# Mutating an antibody against dodecin

The starting design is an antibody Fv, made of heavy (HC) and light (LC) variable domains, that sits across a helix and a strand of bacterial dodecin.

Target: MGDHIYKIIELAGSSTTTVEDAIQNAIARASKTIRNMRWFEVIETRGRIENGKVARWEVIIKVGFVLEDTL

Starting design: VH: EVQLVESGGGLVQPGGSLRLSCAASGFTLRGYGMHWVRQAPGKGLEWVASIIGLLSITSYADSVKGRFTISADTSKNTAYLQMNSLRAEDTAVYYCARARIAVGPRLRYSFEISLDYWGQGTLVTVSS VL: DIQMTQSPSSLSASVGDRVTITCRASQSDALILAWYQQKPGKAPKLLIYSADKLQSGVPSRFSGSRSGTDFTLTISSLQPEDFATYYCQQSLNFSLTFGQGTKVEIK

Computed backbone of the complex, before any changes:
């Protein structure tokens, strides 16, 4: 990681299957509008419980990206 | 000293299955991404699959999705590639390789993947 | 998918020559790119990561640079051990893509 200045955003991801899928869903959605994503950081994971089972995983991540005009 | 040793290659018929192993030494798998890259005879390098760190995030090339499964066993410090429904075009030398996945004190996961250590490969031949 | 176009596919050069190999990304964005050297019968070896950073143990005659969507590997003075095939590789959202390779042959 060079001396880039990063813009940082927080994203909430979710999945009915796994925490890793919730992370990937958040990153995939962000990649549609954000270029030059360099890293992510998991801040929090949560589970919604229904009928004694985890019905949905939720995750909060930060994503760092470099602005195109600073490359 | 960092080493990666692939094993499990061999001759298999189309439609068959094979499991490759990548035994790691000199480092602990937990802190790294593990990647399979293949090379068909006389051809270039082709990425196959990745498993990334403690999060067990997996990704696959389109050509192998639904047929191949990457996994890791941290107690044996070994990554695996389960290959099902094999086709002639899967014939290649299969390399495993590693990349660091975390940056900084809060375990930031870099999207940069550069494969700093490679095994010597194991040959998979799929033919009738 | 972002495609990498690597050029040339092969070249012939003499010891001492300056050699330049190019990878072009199909989109204008800040891709993270690595360069690898592969000799026949051997696994690839990382030379350059993050477009321009030299991997530990790699001779300083190797360098990488970027201009827009063009990434360049330069060997400033070709040595006998540098005759090999070179690959660029980018990563995007947990996926990897390799260039098709450049074979560097002795003239």
């Amino acid at each position: 990681m060079g001396d880039h200045i990063y813009k940082i955003i927080e994203l909430a991801g979710s999945s009915t299957t796994t925490v890793e899928d919730a992370i990937q869903n958040a990153i995939a959605r962000a990649s549609k509008t954000i270029r030059n994503m360099r890293w992510f950081e998991v801040i929090e994971t949560r589970g919604r419980i229904e009928n004694g089972k985890v019905a949905r995983w939720e995750v909060i991540i930060k994503v760092g990206f470099v602005l195109e005009d600073t490359l | 000293e960092v080493q990666l040793v692939e094993s499990g290659g061999g001759l298999v018929q189309p439609g068959g299955s094979l499991r490759l192993s990548c035994a790691a030494s000199g480092f602990t798998l937990r802190g790294y991404g593990m990647h399979w890259v293949r090379q068909a005879p006389g051809k270039g390098l082709e990425w196959v699959a990745s498993i990334i760190g403690l999060l067990s995030i997996t990704s696959y090339a389109d050509s192998v999705k639904g047929r191949f499964t990457i996994s890791a066993d941290t107690s044996k410090n070994t990554a695996y590639l389960q290959m099902n429904s094999l086709r002639a075009e899967d014939t290649a030398v299969y390399y495993c390789a590693r990349a660091r996945i975390a940056v900084g004190p809060r375990l930031r996961y870099s999207f940069e993947i550069s494969l700093d250590y490679w095994g010597q490969g194991t040959l998979v031949t799929v033919s009738s | 998918d972002i495609q990498m176009t690597q050029s040339p596919s092969s070249l012939s050069a003499s010891v001492g020559d300056r050699v330049t190999i190019t990878c072009r990304a199909s989109q204008s964005d800040a891709l993270i790119l690595a360069w690898y050297q592969q000799k026949p019968g051997k696994a690839p070896k990382l030379l350059i990561y993050s477009a321009d950073k030299l991997q530990s143990g790699v001779p300083s005659r190797f360098s990488g640079s970027r201009s827009g969507t063009d990434f360049t590997l330069t060997i400033s003075s070709l040595q006998p051990e540098d005759f090999a095939t070179y690959y660029c590789q980018q990563s995007l959202n947990f996926s990897l893509t390799f260039g098709q390779g450049t074979k560097v042959e002795i003239k």

Numbering is sequential along each chain, and residues without an HC or LC label are dodecin's. Every structure and outcome here is computed, not measured, with each mutation's effect inferred from how a predictive model rates the interface.

In CDR-H3, HC Tyr109 and HC Phe111 form backbone hydrogen bonds with Phe40 and Arg38, while HC Arg106 and HC Arg108 form salt bridges with Glu41. CDR-H2 meets the helix around Gln24. LC Phe94 rests on Ile27 and Phe40, and LC Asp29 pairs with Arg35.

## Round 1: HC E112D + LC L31R

What do a shorter acid in CDR-H3 and an arginine in CDR-L1 do?

Result: Computed binding goes up, and both mutations are carried forward. LC Arg31 lies against Asn36, whereas the leucine had no steady partner. HC 112 only grazes Arg38 either way. The long, polar arginine may suit the target's loop, though neither mutation is tested alone.

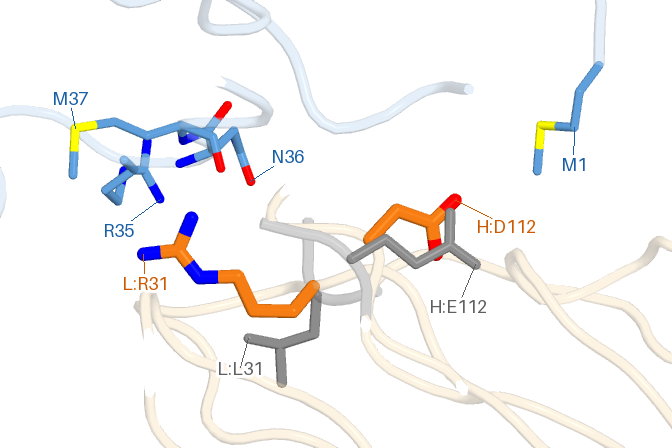
LC L31R and HC E112D near Met1, Arg35, Asn36 and Met37, with old side chains gray, new ones orange and target residues blue. The close-ups each come from a single predicted structure, whose polar contacts are dashed; the discussion ignores those that don't recur across predictions.

## Round 2: LC D29N + LC N93L

What if CDR-L1 loses a charge and CDR-L3 gains a leucine?

Result: Computed binding holds level, so neither is kept. LC Asp29 has already lost its steady contact, and asparagine merely brushes Asn36. LC Leu93 adds Met37 to the existing Ile27 contact, and LC Arg66 pairs with Asp69, without evident benefit.

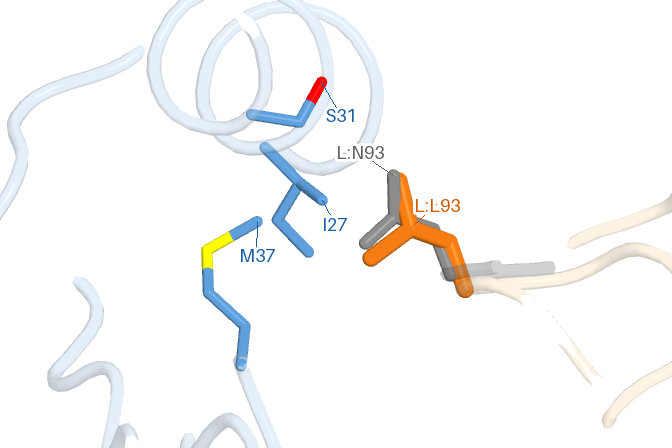
LC N93L beside Ile27, Ser31 and Met37.

## Round 3: HC Y109Q + HC S110N + LC F94V

How does the design respond when two CDR3 aromatics and a serine change?

Result: Computed binding drops sharply, and the set is discarded. The model cannot place the variant reliably. HC Tyr109 and LC Phe94 both lay against Phe40, so losing their rings plausibly uncovers a hydrophobic patch. HC Ser110 only skimmed Arg38 and Trp39.

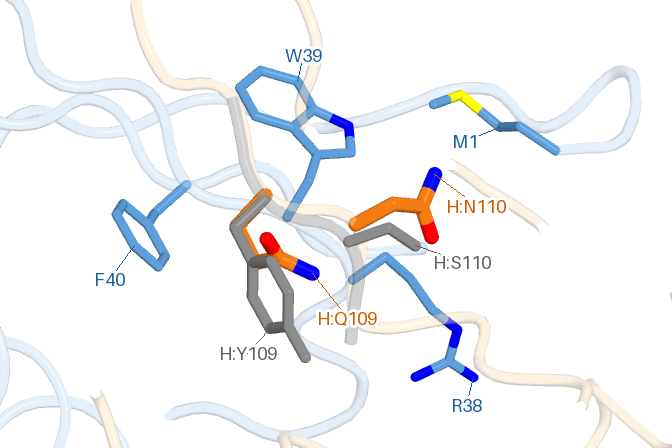
HC Y109Q and HC S110N near Arg38, Trp39 and Phe40.

## Round 4: HC L107G + HC R108A

What happens when two neighbors in CDR-H3 shrink?

Result: The pair is dropped, as computed binding goes far down. No dependable pose emerges. HC Leu107 covered Val42, and HC Arg108 lay along Trp39 and Glu41. Glycine and alanine are probably too small to do the same.

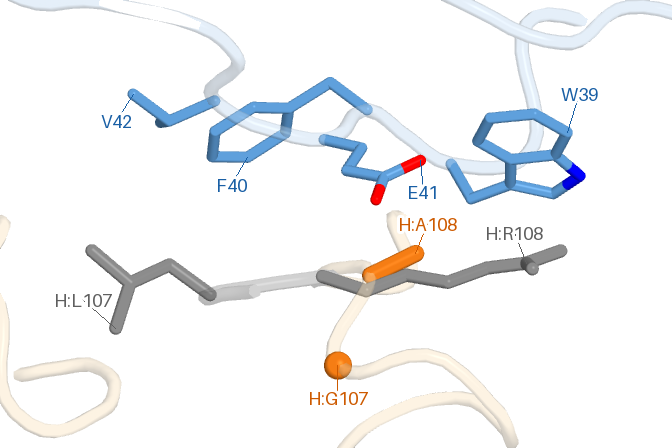
HC R108A and HC L107G beside Trp39, Glu41 and Val42.

## Round 5: HC F111L + LC A30K + LC N93V

What comes of leucine in CDR-H3, lysine in CDR-L1 and valine in CDR-L3?

Result: Computed binding barely moves, and nothing is adopted. HC Leu111 keeps the backbone bond to Arg38 and trades Ile27 for Trp39, suggesting that a smaller hydrophobe can serve here. LC Val93 still meets Ile27, and LC Lys30 finds no lasting partner. Nearby, LC Phe94 gains Gln24 and HC Leu55 leaves Phe40.

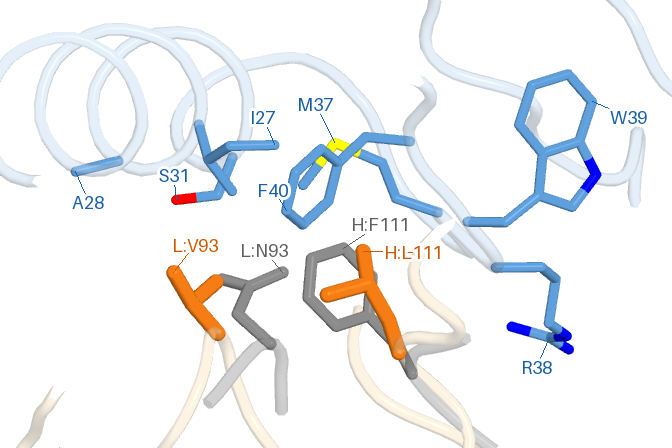
HC F111L and LC N93V near Ile27, Met37, Arg38 and Phe40.

## Round 6: HC S56E + HC P105K

Do new charges in CDR-H2 and CDR-H3 matter?

Result: With computed binding about the same, the best design so far stands. HC Glu56 puts a negative charge near Glu20, where serine rested, yet no net penalty shows. HC Lys105 loses proline's faint contact with Glu41.

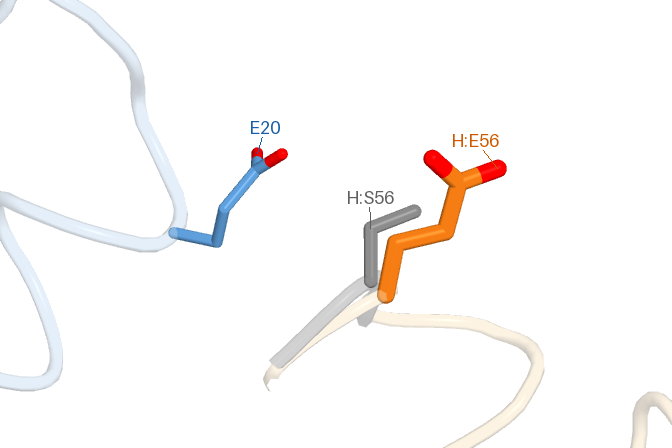
HC S56E next to Glu20.

## Round 7: HC P105V + HC R108S + HC Y109D

How does CDR-H3 fare with valine, serine and aspartate?

Result: Computed binding falls steeply, and all three are left behind. The pose becomes uncertain. HC Pro105 hardly touched the target, so the likelier losses are HC Arg108 on Trp39 and Glu41, and HC Tyr109 on Phe40. Short polar groups make poor covers for aromatic rings.

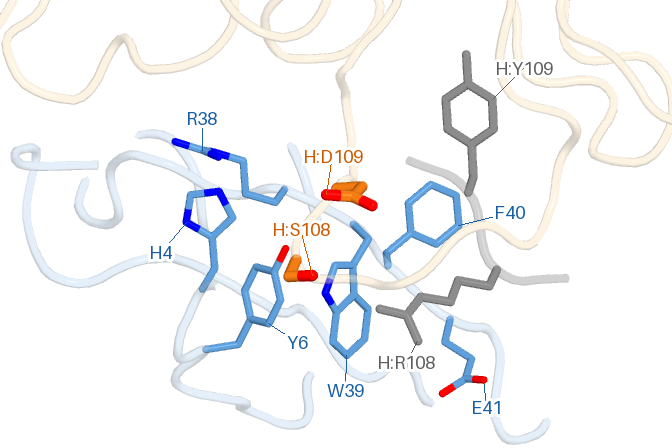
HC R108S and HC Y109D laid onto the earlier design's pose, near Trp39, Phe40 and Glu41.

## Round 8: HC I57V + LC D52V

What does a valine in each CDR2 do?

Result: Computed binding is essentially unchanged, and neither stays. HC Val57 meets Glu20, Ile23 and Gln24 as isoleucine did, so the extra carbon seems dispensable. LC Val52 gives up a marginal contact with Met1.

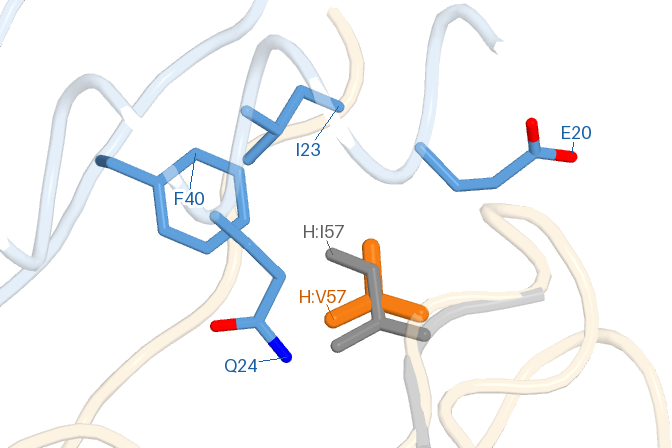
HC I57V against Glu20, Ile23 and Gln24.

## Round 9: HC R106G + HC R108K

What if two CDR-H3 arginines become glycine and lysine?

Result: There is no real shift in computed binding, and the pair is set aside. HC 106 loses its salt bridge to Glu41 and its backbone bond to Val42, but HC Leu107 picks up the latter. HC Lys108, still long and positive, keeps Trp39 and Glu41. These substitutes may explain the tolerance.

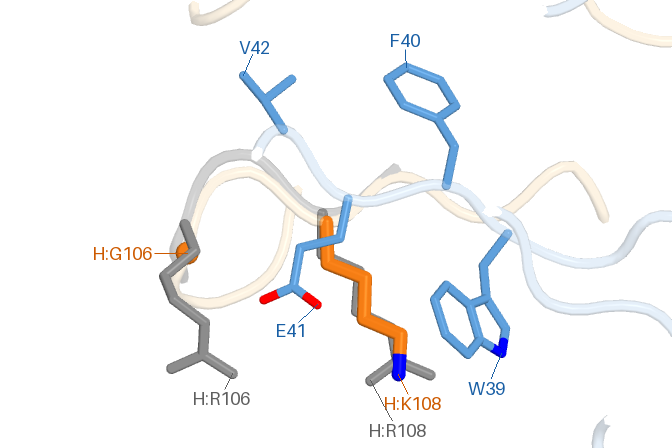
HC R108K and HC R106G along Trp39, Glu41 and Val42.

## Round 10: HC L55Y + HC R106Y + LC I32Q

What follows from tyrosines in CDR-H2 and CDR-H3, plus glutamine in CDR-L1?

Result: A large fall in computed binding rules out the set. The original residues touched Phe40 (HC Leu55), Glu41 and Val42 (HC Arg106), and Arg38 (LC Ile32). With no trustworthy pose for the variant, the cause cannot be traced.

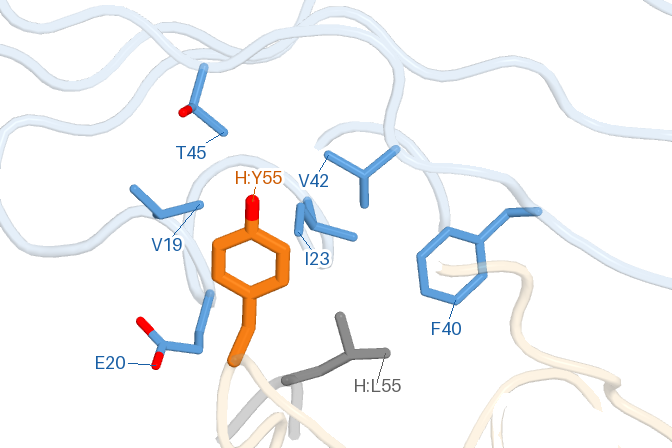
HC L55Y near Val19, Ile23, Phe40 and Val42.

## Round 11: HC Y109N + HC S110G + HC F111W

What is the effect of rewriting three consecutive CDR-H3 residues?

Result: Computed binding goes down heavily, and none is retained. The model settles on no convincing arrangement. This stretch paired its backbone with Arg38 and Phe40. Losing the tyrosine ring, adding flexible glycine or fitting in bulky tryptophan could each disturb it.

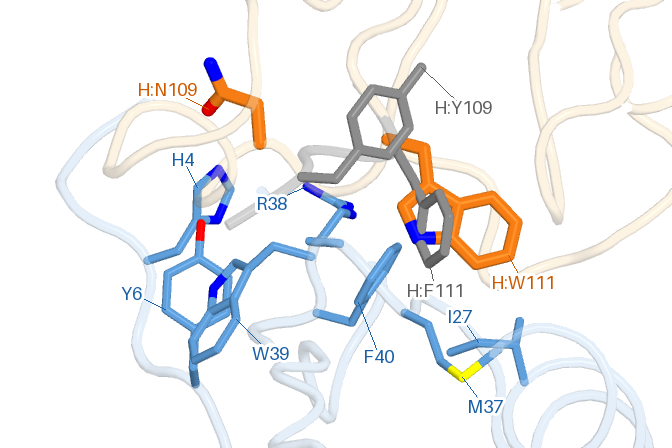
HC F111W and HC Y109N laid onto the earlier design's pose, near Ile27, Arg38 and Phe40.

## Round 12: HC L54P + LC D29N

What does a CDR-H2 proline do alongside asparagine in CDR-L1?

Result: Computed binding rises, making this the best design so far. HC 54 has no steady contact before or after, and LC Asn29 just brushes Asn36. Elsewhere, HC Leu107 gains a backbone bond to Val42, LC Phe94 reaches Gln24, and HC Leu55 leaves Phe40. Proline may reshape its loop, but direct contacts do not explain the gain.

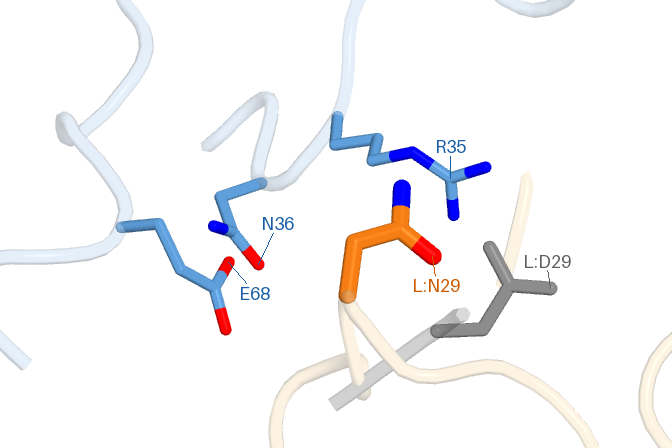
LC D29N near Arg35, Asn36 and Glu68.

## Round 13: LC L92N + LC N93Y

How do asparagine and tyrosine compare with the present CDR-L3 pair?

Result: Both are carried forward, because computed binding goes up. LC Asn93 touched Ile27 and hydrogen-bonded to Ser31. Tyrosine gives up that bond but spreads over Ile27, Ser31 and Met37, plausibly burying more surface. LC 92 stays clear of the target, though an indirect role remains possible.

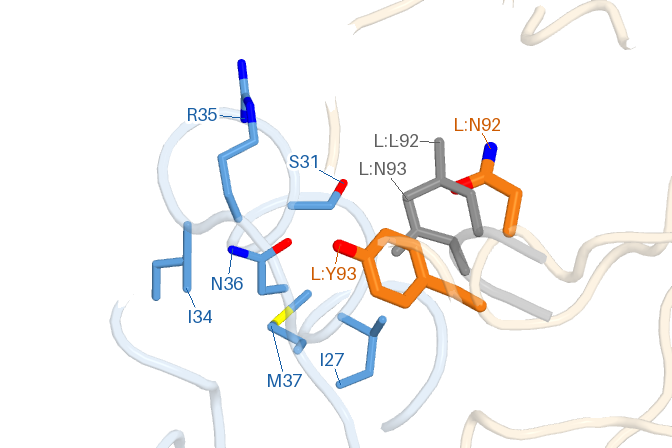
LC N93Y and LC L92N near Ile27, Ser31 and Met37.

## Round 14: HC Y109F + LC Y93G

What if one CDR3 tyrosine loses its hydroxyl and the other its whole side chain?

Result: Computed binding sinks a long way, so both tyrosines stay. LC Gly93 loses Ile27, Ser31 and Met37, probably the greater cost. HC Phe109 keeps its backbone bond and packing with Phe40 but loses Val42, so it may contribute. At Gln24, a hydrogen bond from HC Ser59 replaces contact with HC Ile57.

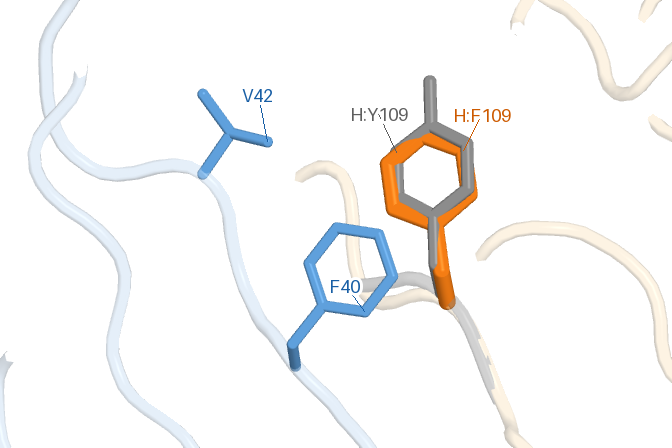
HC Y109F beside Phe40 and Val42.

## Round 15: HC R108P + LC R31E + LC Y93D

What do proline in CDR-H3 and acids in CDR-L1 and CDR-L3 bring?

Result: Computed binding is much lower, and the set is rejected. No reliable pose is found. Proline cannot reproduce HC Arg108's salt bridge to Glu41, and aspartate is a poor chemical match for Ile27 and Met37. LC Arg31 had no steady contact by this point.

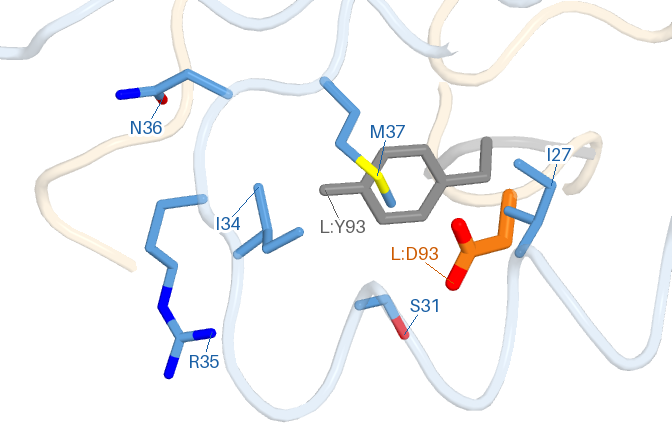
LC Y93D laid onto the earlier design's pose, near Ile27, Ser31 and Met37.

## Round 16: HC L55F + HC S56N + LC Y93L

What happens with phenylalanine and asparagine in CDR-H2, and leucine in CDR-L3?

Result: Computed binding climbs, and all three join the best design so far. HC Leu55 touched only Val42, while phenylalanine also reaches Val19, Ile23 and Thr45. Bridging helix and strand with a nonpolar ring is a likely, though unisolated, reason. HC 56 still grazes Glu20, and LC Leu93 keeps Ile27 and Met37 but loses Ser31.

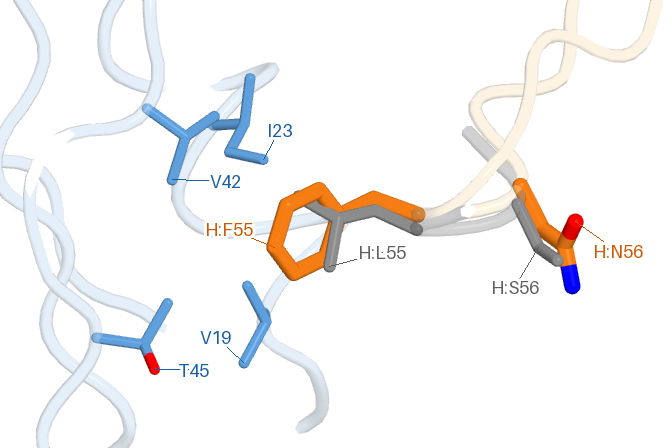
HC L55F and HC S56N near Val19, Ile23, Val42 and Thr45.

## Round 17: HC Y109T + LC N29R

How do threonine in CDR-H3 and arginine in CDR-L1 perform?

Result: Down goes computed binding, by a wide margin, and neither is kept. HC Thr109 holds both contacts with Phe40, and LC Arg29 gains a salt bridge to Glu68. However, HC Leu107 loses its packing and backbone bond with Val42, HC Phe55 loses Thr45, and LC Arg31 nears the like-charged Arg38. The damage appears to spread beyond the mutated sites.

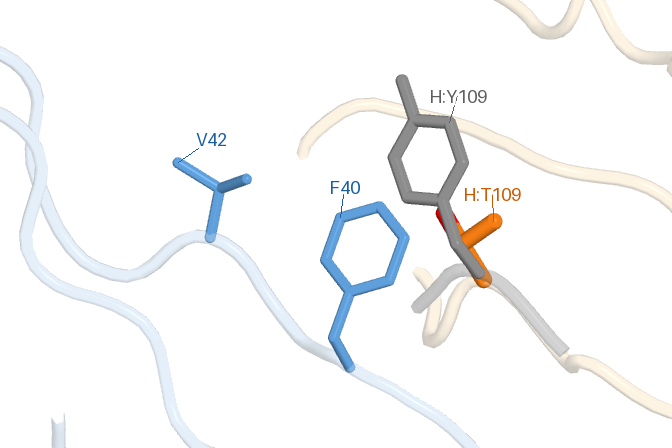
HC Y109T beside Phe40 and Val42.

## Round 18: HC L107A + HC R108I + HC F111L

What do three aliphatic replacements do to CDR-H3?

Result: Computed binding declines severely, and the set is dropped. Backbone bonds to Val42 and Arg38 survive, but HC Ala107 stops packing on Val42. HC Ile108 touches Met1 but loses Trp39 and the Glu41 salt bridge, and HC Leu111 loses Ile27 and Trp39. Since HC F111L was tolerated in round 5, the other two are stronger suspects.

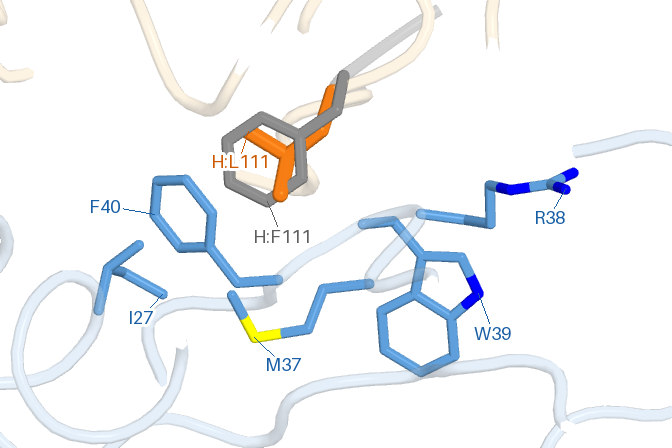
HC F111L among Ile27, Met37, Arg38, Trp39 and Phe40.

## The final design

The overall best comes from round 16 and carries HC L54P + L55F + S56N + E112D and LC D29N + L31R + L92N + N93L. Its computed binding is far above the start's, and its interface is confidently modelled.

Final design: VH: EVQLVESGGGLVQPGGSLRLSCAASGFTLRGYGMHWVRQAPGKGLEWVASIIGPFNITSYADSVKGRFTISADTSKNTAYLQMNSLRAEDTAVYYCARARIAVGPRLRYSFDISLDYWGQGTLVTVSS VL: DIQMTQSPSSLSASVGDRVTITCRASQSNARILAWYQQKPGKAPKLLIYSADKLQSGVPSRFSGSRSGTDFTLTISSLQPEDFATYYCQQSNLFSLTFGQGTKVEIK

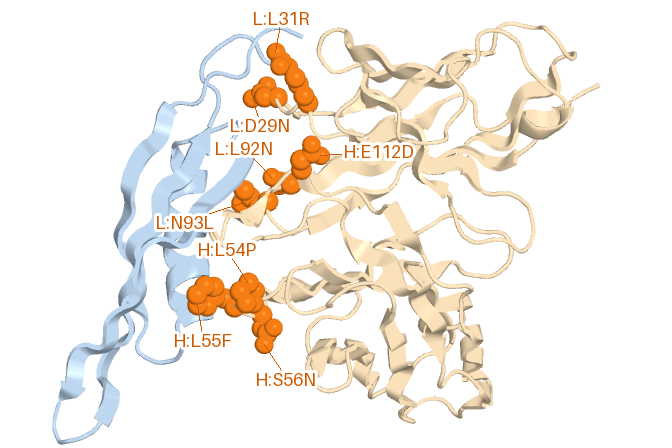
The whole final complex, with dodecin pale blue, the binder pale orange and side chains that differ from the start as orange spheres.

## What dodecin wants from a binder

The predictions favor a CDR-H3 that pairs its backbone with Arg38, Phe40 and Val42 and covers that strand with substantial side chains. These are leucine at HC 107, a long positive residue at HC 108 for Trp39 and Glu41, tyrosine at HC 109, and phenylalanine or possibly leucine at HC 111.

Toward the helix, they favor nonpolar coverage: phenylalanine at HC 55, isoleucine or valine at HC 57, leucine or tyrosine at LC 93 over Ile27 and Met37, and phenylalanine at LC 94.

Avoid shrinking HC 107, removing the charge at HC 108, replacing HC Tyr109, or putting glycine or aspartate at LC 93. Each accompanies large drops in computed binding, although always with other mutations. A new salt bridge at the rim does not by itself promise better predicted binding.